Mutating a nanobody against a DUF4326 domain-containing protein

The starting design is a 124-residue nanobody that sets all three binding loops, CDR1 to CDR3, against its target, a DUF4326 domain-containing protein from Actinomycetes.

Target: MPHRVRVEGDRYHGHVPEGAIYVGRAAPGLKRSPYANPHAVDKACRACGGKVHDRAEMMELYRLHLRDHPDLVAAARRELAGHDLACWCRPDQPCHADVLLDVAAGKGP

Starting design: QVQLQESGGGLVQAGGSLRLSCTTSGFTSDLYPLSWFRQAPGEEREFVGAIDLIFGDTDYADSVKGRFTISRDNAKNTFYLQMNSLKTEDTAVYYCAKSQSFLYVDRAESYDYWGQGTQVTVSS

The two are predicted to dock like this:
Amino acid sequence: MPHRVRVEGDRYHGHVPEGAIYVGRAAPGLKRSPYANPHAVDKACRACGGKVHDRAEMMELYRLHLRDHPDLVAAARRELAGHDLACWCRPDQPCHADVLLDVAAGKGP
Amino acid sequence: QVQLQESGGGLVQAGGSLRLSCTTSGFTSDLYPLSWFRQAPGEEREFVGAIDLIFGDTDYADSVKGRFTISRDNAKNTFYLQMNSLKTEDTAVYYCAKSQSFLYVDRAESYDYWGQGTQVTVSS
Repeated sequence: MPHRVRVEGDRYHGHVPEGAIYVGRAAPGLKRSPYANPHAVDKACRACGGKVHDRAEMMELYRLHLRDHPDLVAAARRELAGHDLACWCRPDQPCHADVLLDVAAGKGP
Repeated sequence: QVQLQESGGGLVQAGGSLRLSCTTSGFTSDLYPLSWFRQAPGEEREFVGAIDLIFGDTDYADSVKGRFTISRDNAKNTFYLQMNSLKTEDTAVYYCAKSQSFLYVDRAESYDYWGQGTQVTVSS
């Protein structure tokens, strides 16, 4: 079963585990994914006029982002299904990749 | 229905500049990447660059980085390829293309819709 996996290494030397698809923001050596979360957590969110979101709010905003973009949902089901998804988030925190795993499996957003 | 039309090609001296346009129509949802490819006689189509329509991010082939820029006119569904510091090696037919895939934007196989192409000839 596909899982969320963490990018290996530090922010400047990040490596995506073999077989995983990167779904995060731009970092050195890693191009911003089309599936990246446009919403910030625990800091000013540019997409929301500078509002600060907690993680639960950010997760709901990402679900809404996907609902507004059926092309992304359709593409996730074709392209991400069966692949682990890589992001920078700690394993104990929910992140947008968890939503994408569900979407790729035919659930949600 | 879905149509892509390139324009702006022509003859230009090496070191010169040229701007290509791609007009899109018939797309009901427009987030899928748009890219530029080029093809010289006897060669396969070569990736030039792409623009992400979710974030506006651009990506370029190494051979054109720093010289070519992709942009969009949101009001007209028109995309541009600004080509500066042109070299004779840039001579090719240039195509715009539109995908239904968000991955592998640098591969021609990812693109379902293609324009007819516009010739760019760079003389020395």

All structures here are predicted, and every binding outcome is computed from them rather than measured. Numbering runs sequentially along each chain, not by an antibody scheme.

In CDR1, S29, L31 and Y32 gather around the target's D71. CDR2 lays I54 and F55 against the target loop around P34, while its D57 and D59 form salt bridges with target R32 and K31. In CDR3, F102 sits between that loop and the target helix bearing L72 and A75, and S101 hydrogen bonds to target E79. Each round mutates the current lead, the best design so far.

Problem 1: Are I54T and F102Y together neutral for binding?

Solution: No, they are predicted to be very detrimental. The original side chains both rest on target P34 and L72, and the variant cannot be placed reliably. Hydroxyl groups may suit this nonpolar patch poorly, though neither mutation is isolated.

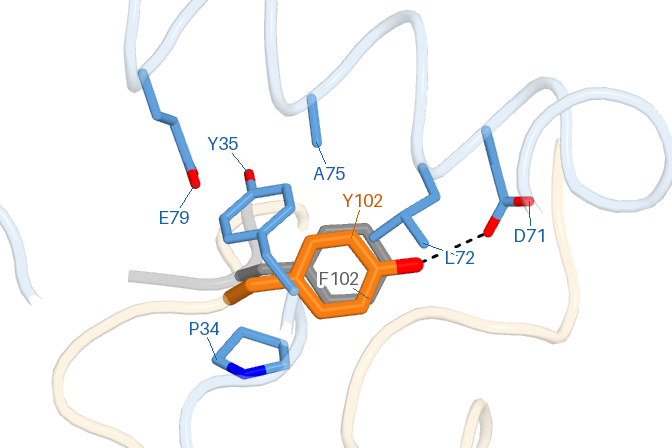
F102Y near target P34, Y35, L72 and A75, with the old side chain gray, the new one orange and target residues blue. Each close-up shows one of several predicted models, with close polar atoms joined by dashes; only those that persist from model to model count as bonds in the text.

Problem 2: What's the verdict on L31I?

Solution: Favourable: predicted binding improves. Leucine lies against target H69 and D71, with a backbone hydrogen bond to D71. Isoleucine loses that bond and touches D71 and L72, while the binder's F55 leaves target P38. Branching nearer the backbone may help it meet the nonpolar L72. This variant becomes the current lead.

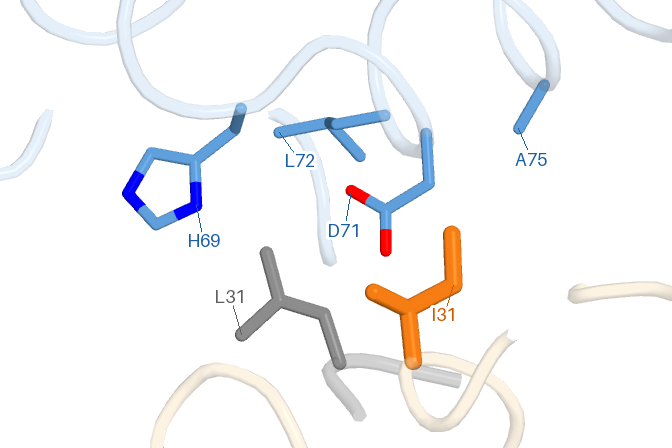
L31I with target H69, D71, L72 and A75.

Problem 3: Do D57S, T58A and S101T weaken or strengthen binding?

Solution: They weaken it sharply in the model. The binder's T101 keeps the hydrogen bond to target E79, and position 58 makes no lasting contact either way. Serine at 57, however, cannot form the salt bridge to target R32, making that lost charge the likeliest cause.

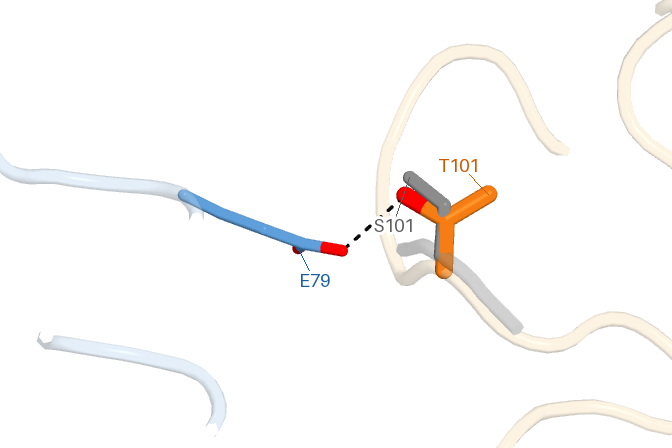
S101T beside target E79.

Problem 4: How would binding shift if the binder took on F55Q and D59E?

Solution: It is expected to weaken greatly. The binder's F55 covers target R32, P34 and A36, and D59 pairs with target K31. The variant has no dependable binding position, so losing the ring cannot be separated from lengthening the acid.

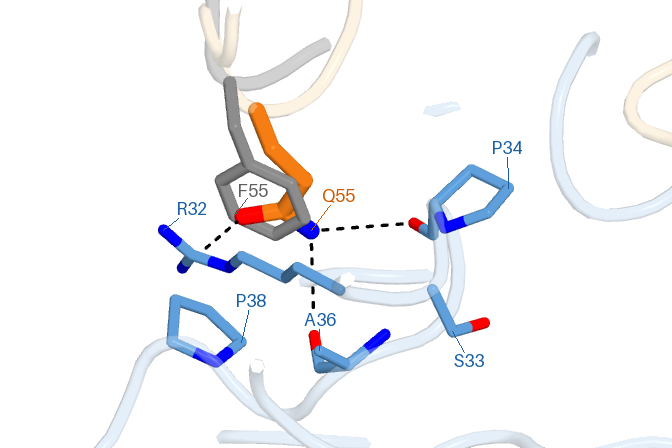
F55Q with target R32, P34, A36 and P38.

Problem 5: Do S29Y and I54L leave the target bound more firmly than the current lead does?

Solution: No, far less firmly, by prediction. Tyrosine loses serine's hydrogen bond to target D71, and leucine keeps target P34 but misses L72. The binder's F55 also slips off target A36. Either position may need its original shape.

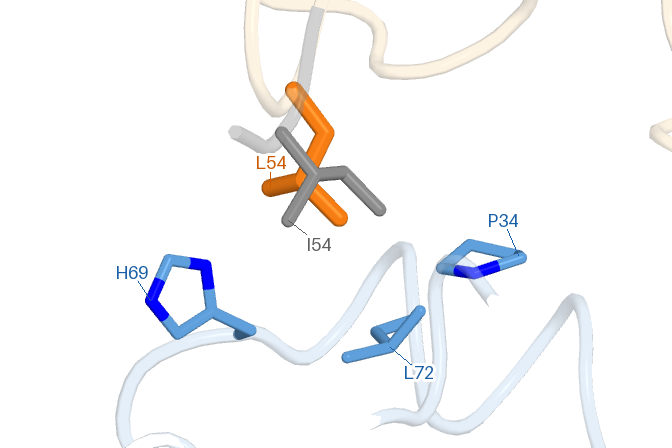
I54L with target P34, H69 and L72.

Problem 6: Is the I54F variant a weaker or stronger partner?

Solution: Weaker, the model suggests. The ring keeps target L72 but trades P34 for H65 and H69, and the neighbouring F55 loses target A36. Reaching the histidines apparently does not repay a looser hold on the target loop.

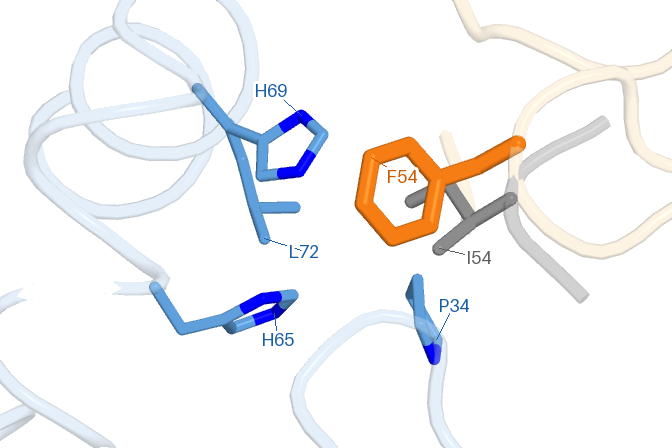
I54F with target P34, H65, H69 and L72.

Problem 7: Is Q100E with S101T a neutral change?

Solution: Yes, predicted binding is about the same. Binder position 100 only grazes target R78 and E79 as either amide or acid, and threonine preserves serine's hydrogen bond to E79. The lead stays unchanged, and this tolerance of T101 adds to the suspicion on D57S in round 3.

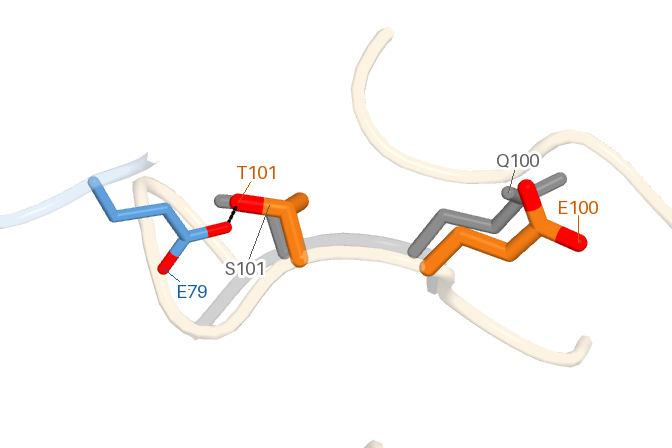
Q100E and S101T beside target E79.

Problem 8: What's the verdict on Y32N, F55N and F102H?

Solution: Unfavourable, with much weaker predicted binding. In the lead, Y32 touches target A75 and hydrogen bonds to R78, while both phenylalanines meet target P34. With smaller, more polar replacements, no convincing complex emerges, plausibly because too much nonpolar surface is gone.

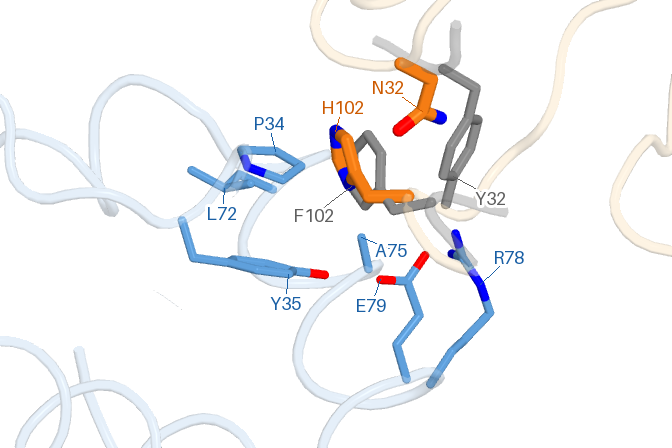
F102H and Y32N with target P34, Y35, A75 and R78.

Problem 9: Does F102Q weaken or strengthen binding?

Solution: It weakens computed binding. Glutamine keeps target P34, Y35 and the backbone hydrogen bond to E79, but loses L72 and A75. Although the binder's L103 gains target I21, a polar amide seems a poor match for this largely nonpolar site.

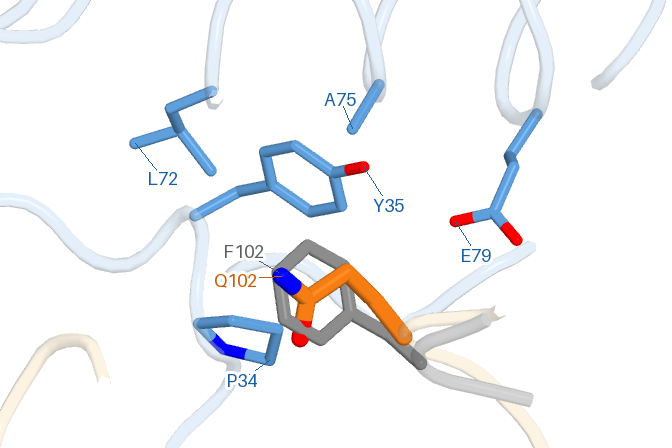
F102Q with target P34, Y35, L72, A75 and E79.

Problem 10: How would binding shift with D30E, Y32L and F55R?

Solution: It is predicted to fall steeply, and the variant's placement is uncertain. The binder's D30 only brushes target D71, so the other mutations are likelier causes. Leucine lacks tyrosine's hydroxyl for bonding to target R78, and arginine would bring positive charge near target R32.

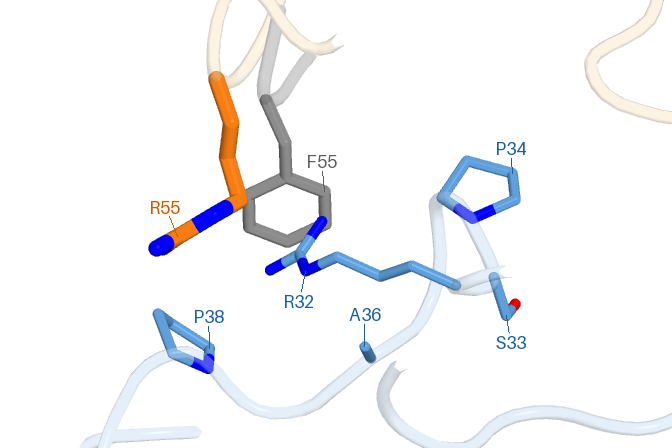
F55R with target R32, P34, A36 and P38.

Problem 11: Do F55W, D57E and S101Y give a firmer hold on the target?

Solution: No, the modelled hold is much looser. Tryptophan gains a hydrogen bond to the backbone of target S33 but leaves P34. Glutamate keeps the salt bridge to target R32, while tyrosine touches target E79 without serine's hydrogen bond. Either loss could outweigh the gain.

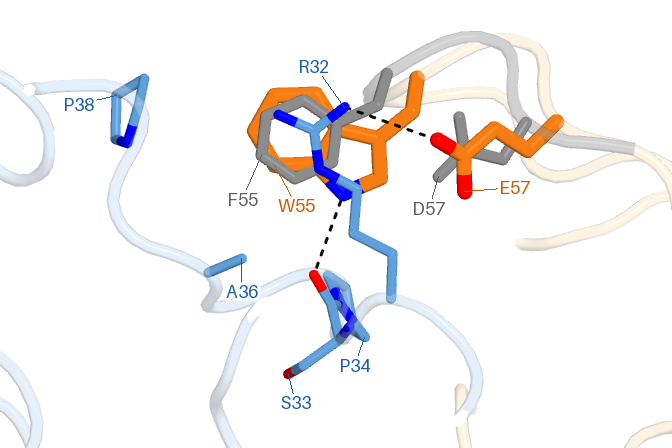
F55W and D57E with target R32, S33, P34 and A36.

Problem 12: Is the L103V variant a weaker or stronger partner?

Solution: Much weaker, according to the prediction. Leucine only skims target E79 in the lead, yet with valine the model finds no trustworthy arrangement. The contacts do not explain so large an effect.

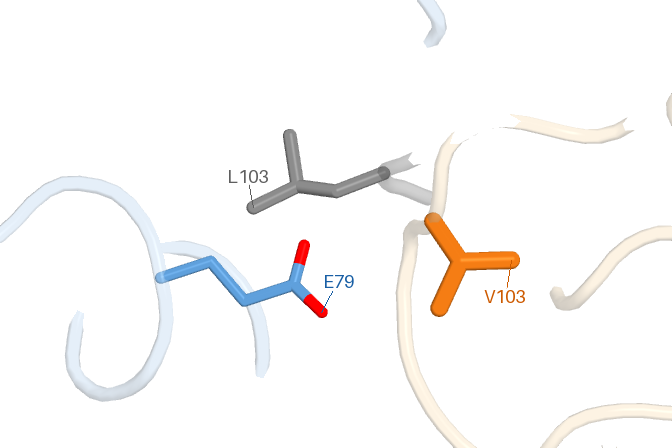
L103V near target E79, with the variant overlaid on the earlier design's pose.

Problem 13: Are F102L and S110G neutral as far as binding goes?

Solution: No, they are predicted to be beneficial. Leucine gives up target L72 but retains P34, Y35, A75 and the backbone bond to E79. The binder's F55 regains target P38, and L103 reaches target I21. A smaller nonpolar residue may let its neighbours settle closer, though position 110 could contribute without a lasting contact. Both mutations join L31I in the lead.

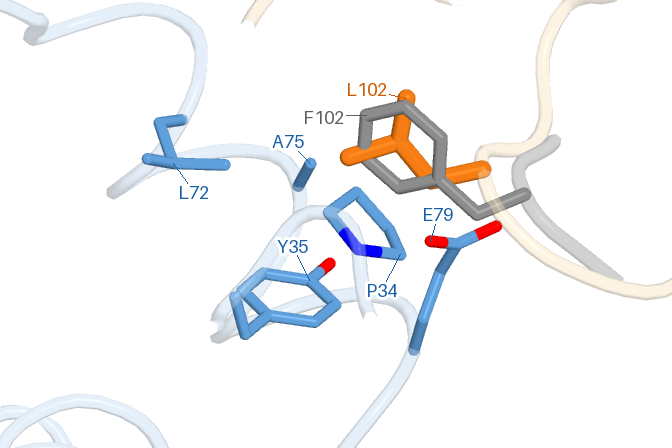
F102L with target P34, Y35, L72, A75 and E79.

Problem 14: What's the verdict on D30S, I54R and L102G?

Solution: Strongly unfavourable in the model, with no reliable docking. The binder's D30 is marginal to the interface, but I54 and L102 both press on target P34. Charging one and removing the other's side chain probably dismantles that nonpolar cluster.

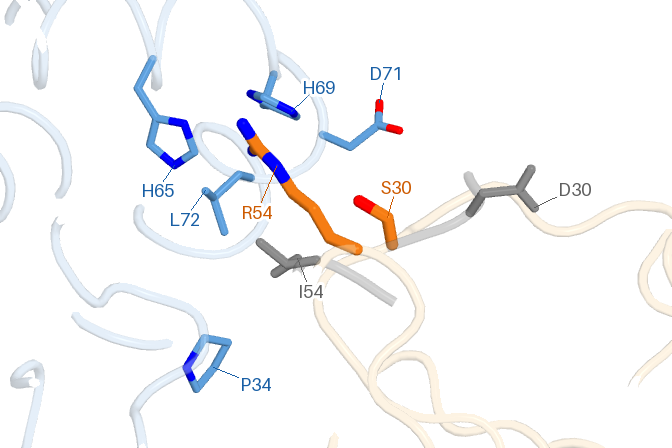
I54R and D30S near target P34, H69, D71 and L72, overlaid on the earlier design's pose.

Problem 15: Do I54F, Y104G and D106R weaken or strengthen binding?

Solution: They weaken predicted binding. Phenylalanine again leaves target P34, lying on H65, H69 and L72. The binder's F55 loses target P38, and D59 loses its salt bridge to target K31. Binder positions 104 and 106 have no persistent contact before or after, so I54F is the natural suspect.

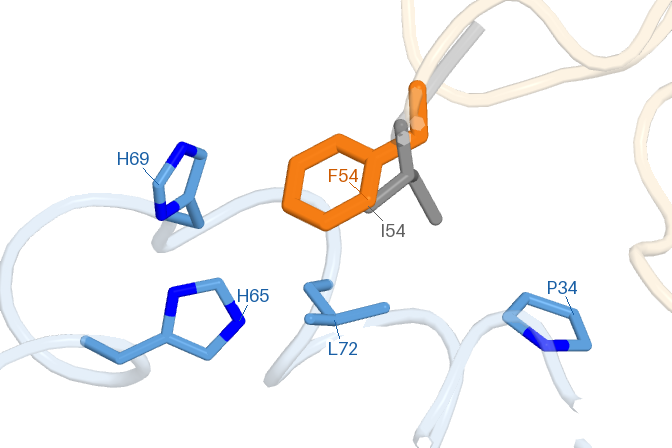
I54F among target P34, H65, H69 and L72.

Problem 16: How would binding shift if the current lead took on I54F alone?

Solution: It is expected to weaken greatly. The ring makes the same move away from target P34, and the binder's F55 again loses target P38. This isolates I54F as costly and suggests that Y104G, D106R or both soften the damage in round 15.

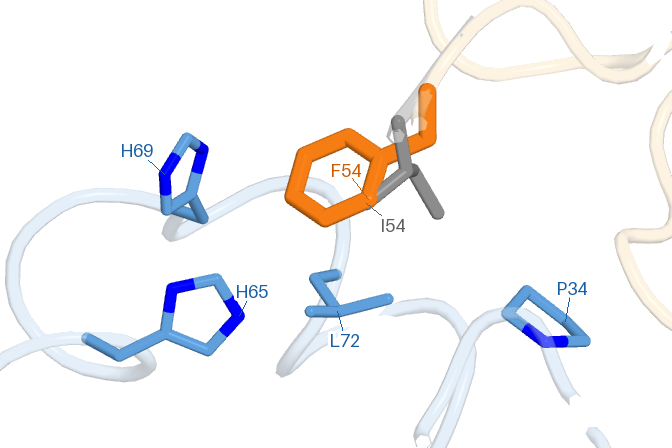
I54F beside target P34, H65, H69 and L72.

Problem 17: Does I54F with Q100E leave the target bound more firmly?

Solution: No, far less firmly in the prediction. The binder's F54 again swaps target P34 for H65, H69 and L72, while I31 loses target L72 and F55 loses target P38. Glutamate at 100 hardly reaches target R78 or E79 and offers no evident rescue.

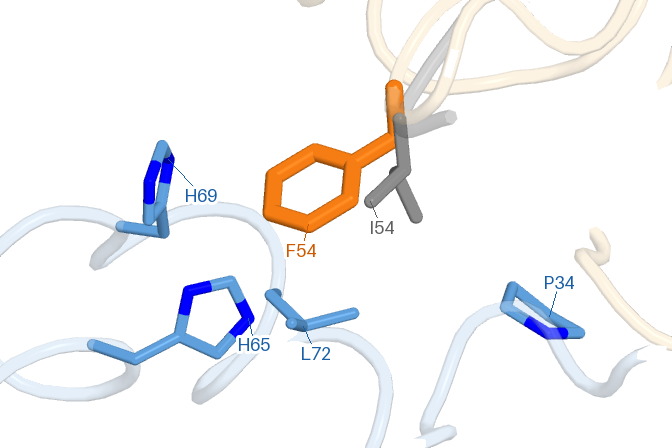
I54F near target P34, H65, H69 and L72.

Problem 18: Is the variant with D52E, Q100E and D106R a weaker or stronger partner?

Solution: Stronger, the model suggests. The binder's E52 now brushes target P34, E100 stays peripheral, and R106 comes near target K31, a pairing of like charges that would normally repel. Elsewhere, the binder's I31 loses target L72, but L103 gains target P34 and Y35. That added packing may explain the improvement, though no single mutation can be credited. All three enter the lead.

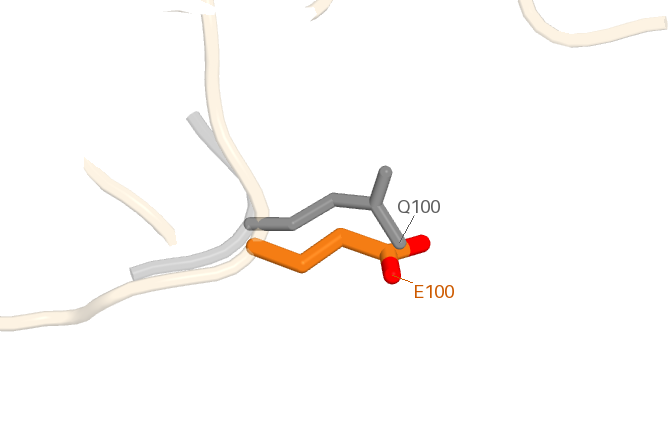
Q100E, with no target residue close enough to draw.

Problem 19: Is L102F a neutral change?

Solution: No, it is predicted to be highly detrimental. The restored ring regains target L72, as does the binder's I31, and Y32 regains target A75. However, the binder's F55 loses target P38, and L103 loses target I21 and P34. The larger residue seems to favour the target helix at the loop's expense, so leucine stays.

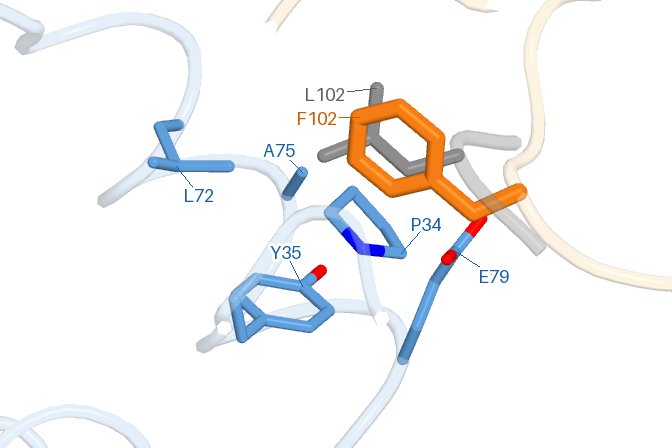
L102F with target P34, Y35, L72, A75 and E79.

The best design overall comes from round 18 and carries L31I, D52E, Q100E, F102L, D106R and S110G. Its interface is modelled with confidence, and its predicted binding is far better than the starting design's.

Final design: QVQLQESGGGLVQAGGSLRLSCTTSGFTSDIYPLSWFRQAPGEEREFVGAIELIFGDTDYADSVKGRFTISRDNAKNTFYLQMNSLKTEDTAVYYCAKSESLLYVRRAEGYDYWGQGTQVTVSS

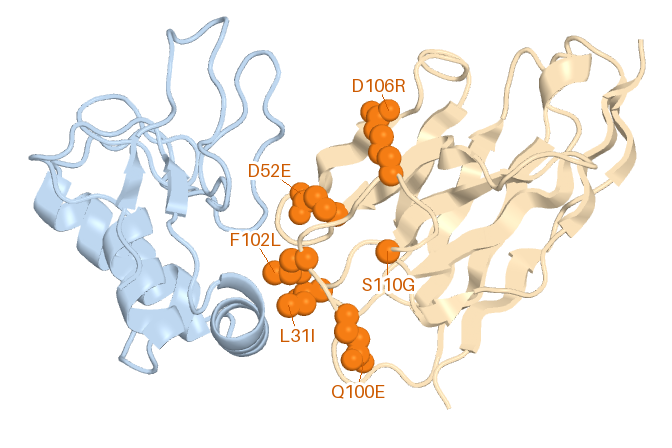
The final complex, with the target pale blue, the binder pale orange and side chains that differ from the start as orange spheres.

The predictions favour a nonpolar cluster around the target's P34, built from binder positions 54, 55, 102 and 103. They prefer isoleucine at 54, phenylalanine at 55 and leucine at both 102 and 103, with another isoleucine at 31 beside target D71. Around this core, they favour binder acids at 57 and 59 facing target R32 and K31, small hydroxyl residues at 29 and 101 for target D71 and E79, and tyrosine at 32 for target R78. The evidence for these polar positions, and for 55, comes only from combined mutations.

The clearest things to avoid in the binder are phenylalanine at 54, glutamine or a return to phenylalanine at 102, and valine at 103. Combinations that put polar or charged residues into the cluster also fare badly. Extra bulk that reaches new target residues while loosening the hold on the P34 loop tends to lower predicted binding.